Interviewer: The target is a fimbrial protein from Burkholderia dolosa: MPGACDIRAGDDRKVVVLPAVADVSLSTVGTTSGRTALSVAVQNCVGVKQVKFSFSGAPDDNMPVAFRNTGTAKGVAVRLAKAVDDGTIAANGTASSIVEPVTNDAASVRLHAEYIGTTGRPTAGSVSSLAAMNIDYQ

The starting binder is an antibody Fv, with heavy and light chains each numbered sequentially: VH: QITLKESGPTLVKPTQTLTLTCTFSGFSEDVARMRASWIRQPPGKALEWLALILRRDNTVNNPSLKSRLTVTKDTSKNQVVLTMTNMDPVDTATYYCARIFAMYTFDYWGQGTLVTVSS VL: DIQMTQSPSSLSTSVGDRVTITCRASQGISIFLAWYQQKPGKAPKLLIYENKKLQSGVASRFSGSGSGTDFTFTISSLQPEDVATYFCQQYHNSPITFGQGTKLEIK

Here is the predicted structure of the unmutated complex.
């Protein structure tokens, strides 16, 4: 019997809006700014003991663990991390998964997203990134 | 099989320009796509980061060394090159090249080359 | 610049003992800390990055903890091959900076 859950309303096409930040706040390589919390969840689980959430996307050329900016700003990318320990969820797809037990027929993961400086020479502009989420019911 | 190898002079006089070369072998990517760094260790002192060279030849230099540093890639020879001007006895150190891993940590290092600056 | 201060500067202990080395940053660095092992005459070897993540091929007896400014490196059960100098590195802000090292010896 294959187990399944329902993706929480809105989490299948989630949009997270980061605050505007001054480009100088990212003028040092690896500096982060604009941290914004988010969560994704599944619910109404039947025959599922745990849920594996995996995230991947296009990596930044200069910071491959960060998600590439498809917007107009240069020298910036988006870092995705686990809220519990600030561990990076790498855009390059390798071993970037989180396993959560099903409790009360649901499972969720709390994350944060933030800007990260990639070259030390940021420019003003838009920042947009895309992450693919894969959910495996176990 | 995977190695980095520093090469260049071991003795330099004050005011001269140092040029060091790091040759990458055994990596699946060519040097154009790799991120690398130069790091030095003066005798008996902590490691000091010199520069990063990223993809598309984006570079980040340690500001304490001002414009003394130039780092380039030579893709035809699979090399990264450090040029450091106006050498001084305080620049005596073992110079390492390293591959950047993840967010500017260094997973493969060369064995290092000692450069002595004296008259 | 962010200064990284390690303690102790040297440590002598027995095989099987738990080893603890600390690293303090002069400013907050979040989790952007790495630990290296360097044996005499050899290049450094990356052990831990992002404070807690083990590099591929590194034994599970090595671990990191802490955040912000205060970080701890632990060897749960010292082995003879662990004799080396250990140092931390921050990569939160440029310039990248390293601790001065802790020399670990076996009694």

Where does it sit on the target?

Designer: Every structure here is computed, and each outcome is inferred from how a prediction model scores the interface, with nothing measured. The heavy chain covers the target loop from D61 to V65 and reaches target V29, I116 and R121. The light chain lies against the target loop from D86 to T88 and the strand residues T31, T32 and R79. Each variant is compared with the reference, meaning the best design so far.

Interviewer: What does heavy R56→T, in CDR-H2, do?

Designer: Predicted binding is much stronger, and this variant becomes the reference. The arginine forms a salt bridge with target D61. Threonine gives that up and settles against target N62, hydrogen bonding to it through both backbone and side chain. A short polar residue probably fits this loop better than a long, flexible one.

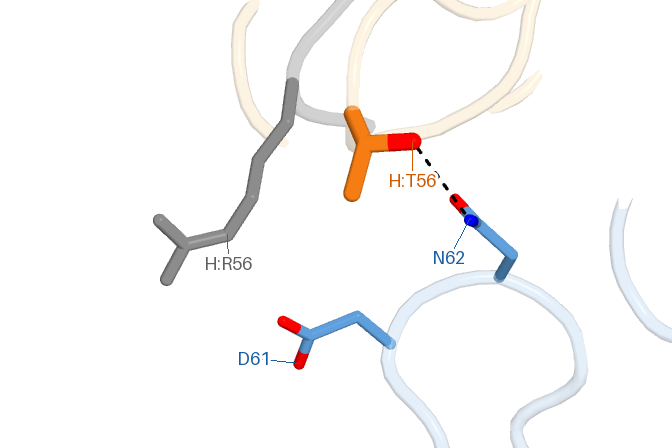
Heavy R56→T, with the old side chain in gray, the new one in orange, and target D61 and N62 in blue. In every panel, a dashed line is a polar contact in that particular model; the description keeps to bonds found in a majority of the models.

Interviewer: And heavy M103→W, in CDR-H3?

Designer: Predicted affinity falls sharply, so methionine stays. In the reference it rests against target M63, a hydrophobic pairing of adaptable side chains. With tryptophan, the model cannot place the antibody reliably. The rigid indole may be too bulky for this spot, though there are no dependable new contacts to confirm that.

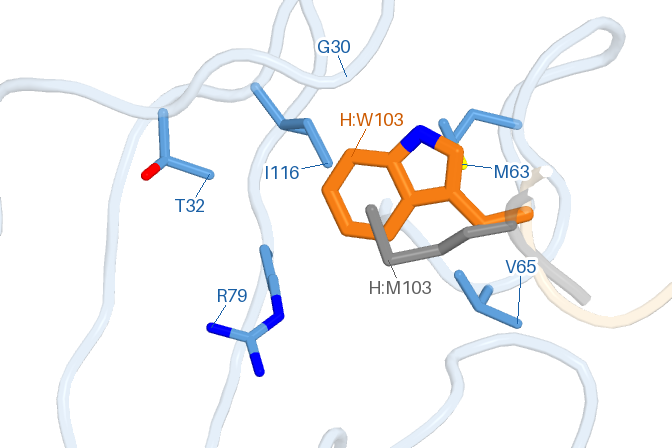
Heavy M103→W, overlaid on the reference pose near target M63, V65 and I116.

Interviewer: How does light I31→D, in CDR-L1, fare?

Designer: It is far inferior by the score. Isoleucine lies against target D86, whereas the aspartate variant has no dependable binding arrangement. The substitution removes nonpolar surface and would put a negative charge beside another, so repulsion is a plausible cause. Light I31 is retained.

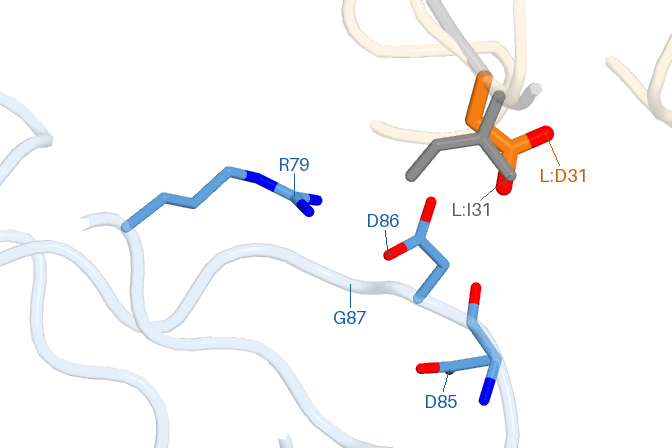
Light I31→D beside target R79, D85, D86 and G87.

Interviewer: What about heavy R35→Y in CDR-H1 together with light H92→P in CDR-L3?

Designer: The pair makes predicted binding much weaker, and neither is kept. Heavy R35 hydrogen bonds to the backbone of target N62 and lies along N62 and P64, while light H92 only grazes target G30 and T31. With both replaced, the complex becomes uncertain. Losing the arginine's contacts could matter, as could proline's restriction of the light loop, but this variant cannot separate them.

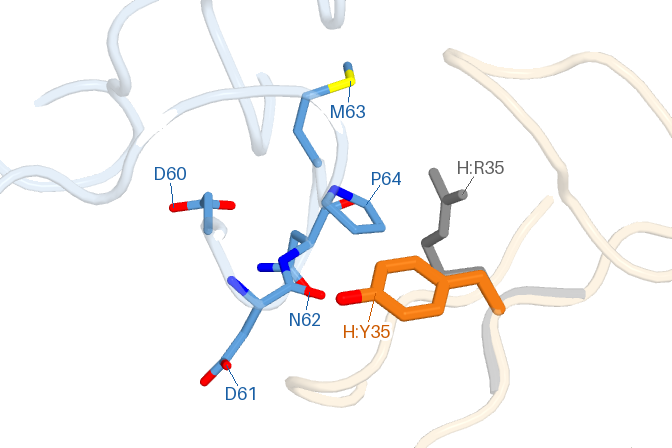
Heavy R35→Y, superimposed on the reference pose beside target D60 through P64.

Interviewer: What happens with heavy R55→Y, in CDR-H2?

Designer: There is a large fall in predicted affinity, so arginine remains. Tyrosine preserves this position's backbone hydrogen bond to target N62 and spreads over target D61, N62 and P64. Elsewhere, heavy Y104 picks up a hydrogen bond to the backbone of target T118. However, the arginine's hydrogen bond to the backbone of target D61 disappears. The extra packing apparently cannot replace that bond, or the positive charge near an acidic loop.

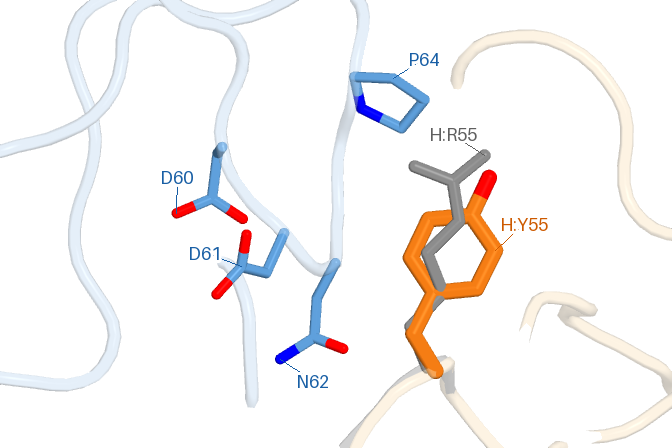
Heavy R55→Y with target D60, D61, N62 and P64.

Interviewer: And heavy A102→S, in CDR-H3?

Designer: Predicted binding is essentially unchanged. Alanine and serine both just brush target M63, P64 and V65, and the added hydroxyl finds no hydrogen bond on the target. Either small residue seems acceptable, and the reference keeps alanine.

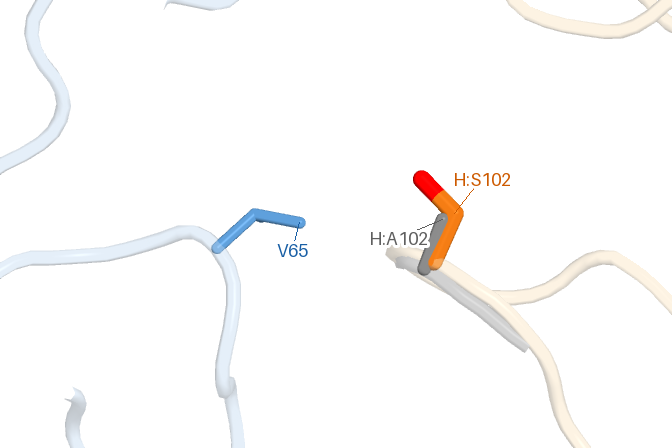
Heavy A102→S next to target V65.

Interviewer: What does heavy R35→P give?

Designer: Weaker predicted binding, so it is set aside. Proline makes no lasting contact with the target, and it cannot donate the hydrogen bond that arginine offers to the backbone of target N62. Heavy M103 gains packing against target V65, and heavy Y104 bonds to the backbone of target T118, but these seem insufficient to compensate.

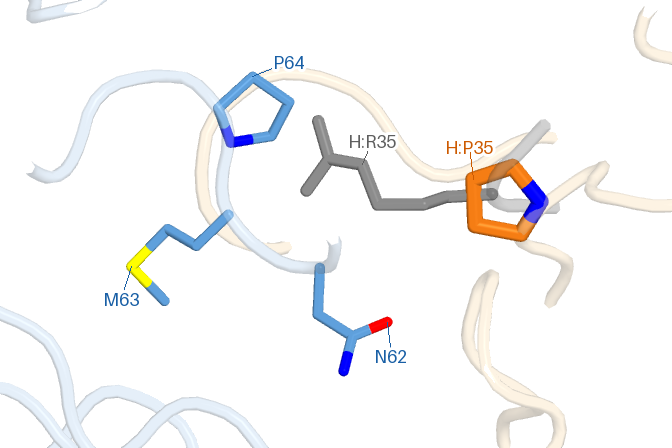
Heavy R35→P near target N62, M63 and P64.

Interviewer: What is the effect of light E50→T, in CDR-L2?

Designer: The variant is markedly inferior by the score, and glutamate stays. Light E50 lies against target T88 and hydrogen bonds to both its backbone and its side chain. With threonine, no reliable complex emerges, perhaps because the shorter, neutral residue cannot reproduce those bonds.

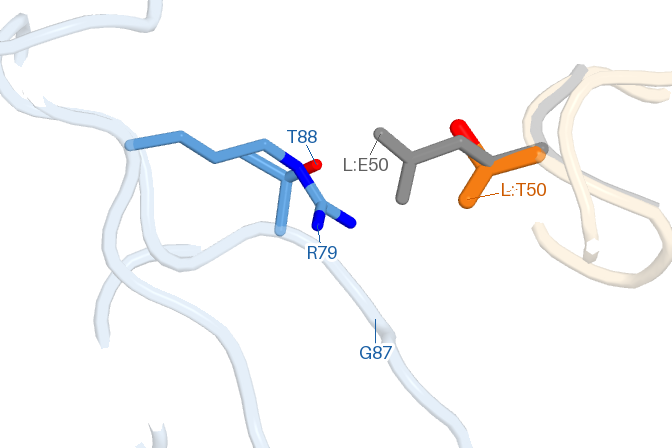
Light E50→T, overlaid on the reference pose near target R79, G87 and T88.

Interviewer: How about heavy N58→E in CDR-H2 combined with heavy Y104→F in CDR-H3?

Designer: Predicted affinity rises, and both substitutions join heavy R56→T in the reference. Glutamate rests against target T119 just as asparagine does. Phenylalanine keeps the tyrosine's hydrophobic contacts with target V29 and M63, so that packing needs no hydroxyl. Nearby, the backbone of heavy T59 recovers a hydrogen bond to target R121 that is also seen in the starting design. That may contribute, but the substituted residues' own contacts do not explain the gain, and neither can take the credit alone.

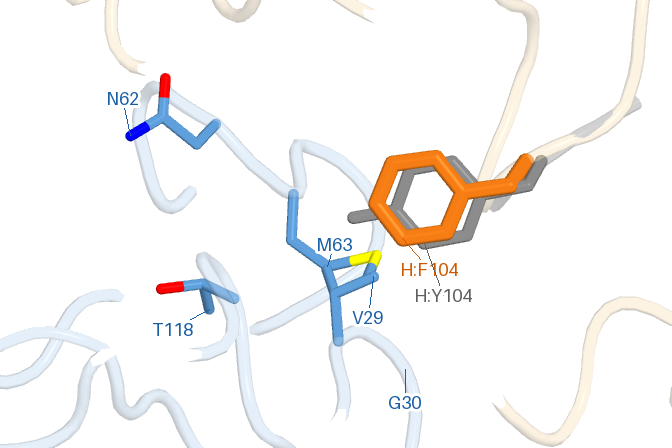
Heavy Y104→F with target V29, M63 and T118.

Interviewer: On that reference, what does heavy R35→Y do alone?

Designer: Predicted binding is weaker, and arginine is kept. Tyrosine only skims target N62 and P64 and loses the hydrogen bond to the N62 backbone. New contacts from heavy M103 to target V65, and from light H92 to the backbone of target G30 and T31, apparently do not make up for it. The loss is milder than with light H92→P included, although the references differ.

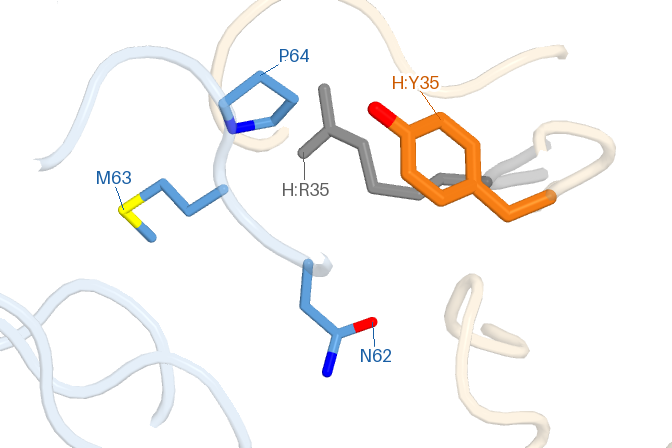
Heavy R35→Y beside target N62, M63 and P64.

Interviewer: And heavy T56→S?

Designer: The two are about level by the score, so threonine stays. Serine keeps the hydrogen bonds to target N62 but loses the packing. This suggests that the hydroxyl and backbone matter more than threonine's methyl group.

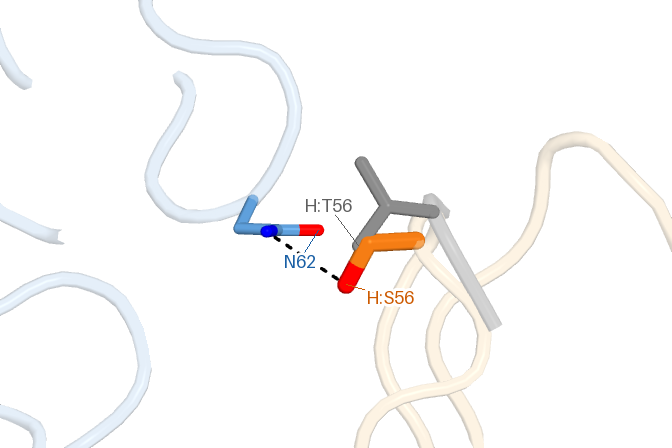
Heavy T56→S next to target N62.

Interviewer: What about light N93→H, in CDR-L3?

Designer: Predicted affinity hardly moves, and asparagine remains. It lightly touches target T28 and T31, whereas histidine packs against T31. Neighboring light H92 also gains hydrogen bonds to the backbone of target G30 and T31. The added contacts bring no evident benefit.

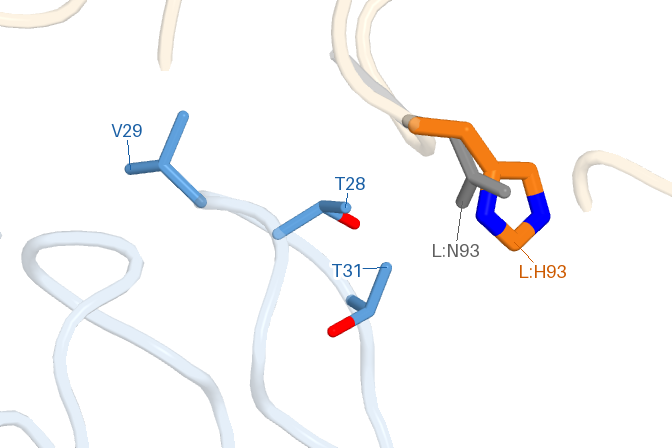
Light N93→H with target T28, V29 and T31.

Interviewer: How does heavy R35→H compare?

Designer: Predicted binding is far weaker, leaving the reference unchanged. The arginine's hold on target N62 and P64 gives way to an uncertain complex. Like proline and tyrosine, histidine lacks a long, reliably charged side chain, which may be their shared problem. The contacts do not show why it fares especially badly.

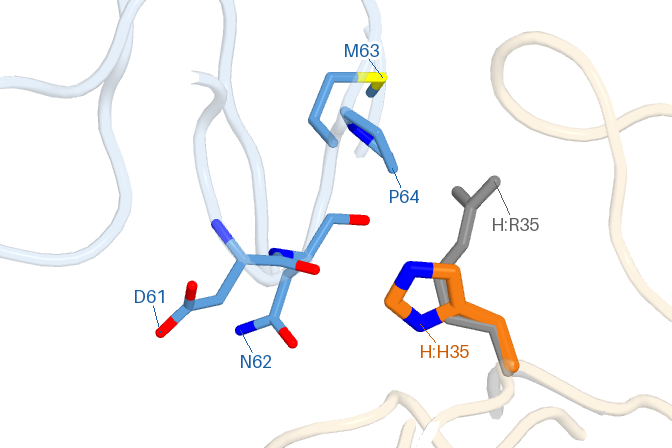
Heavy R35→H, placed on the reference pose beside target D61 through P64.

Interviewer: And light S30→R, in CDR-L1?

Designer: It is superior by the score and becomes the reference. Serine hydrogen bonds to target D86. Arginine reaches farther, forming salt bridges with target D86 and E114 and a hydrogen bond to target T32. It also approaches the positive target R35 and R79, but the acidic partners appear to outweigh that repulsion.

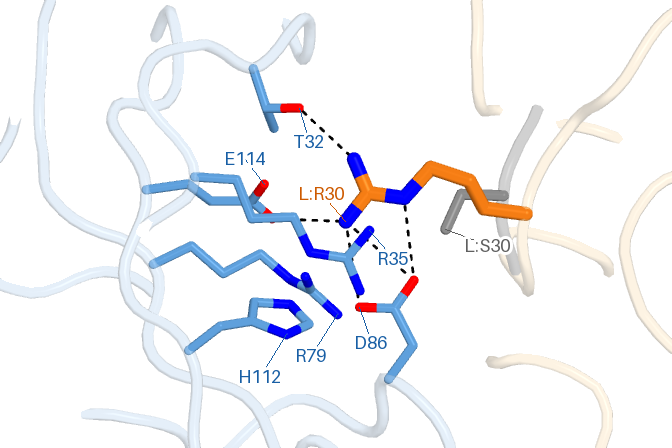
Light S30→R among target T32, R35, R79, D86, H112 and E114.

Interviewer: Which design is best overall?

Designer: The one with heavy R56→T, N58→E and Y104→F plus light S30→R, whose predicted binding is much stronger than the starting design's: VH: QITLKESGPTLVKPTQTLTLTCTFSGFSEDVARMRASWIRQPPGKALEWLALILRTDETVNNPSLKSRLTVTKDTSKNQVVLTMTNMDPVDTATYYCARIFAMFTFDYWGQGTLVTVSS VL: DIQMTQSPSSLSTSVGDRVTITCRASQGIRIFLAWYQQKPGKAPKLLIYENKKLQSGVASRFSGSGSGTDFTFTISSLQPEDVATYFCQQYHNSPITFGQGTKLEIK

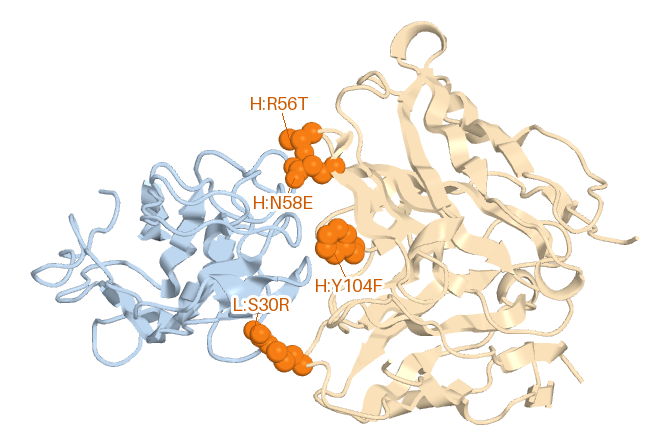
The final complex, with the target in pale blue, the binder in pale orange, and side chains that differ from the start as orange spheres.

Interviewer: What does this target want from a binder?

Designer: Around target D61 and N62, the predictions favor arginines at heavy 35 and 55 to bond with the backbone, and a small hydroxyl residue at heavy 56. Over target M63 and V29, they favor methionine at heavy 103 and an aromatic ring at heavy 104, where phenylalanine is supported only alongside glutamate at heavy 58. On the light chain, they favor arginine at 30 for target D86 and E114, isoleucine at 31, and glutamate at 50 for target T88. They disfavor proline, tyrosine or histidine at heavy 35, tyrosine at heavy 55, tryptophan at heavy 103, aspartate at light 31, and threonine at light 50.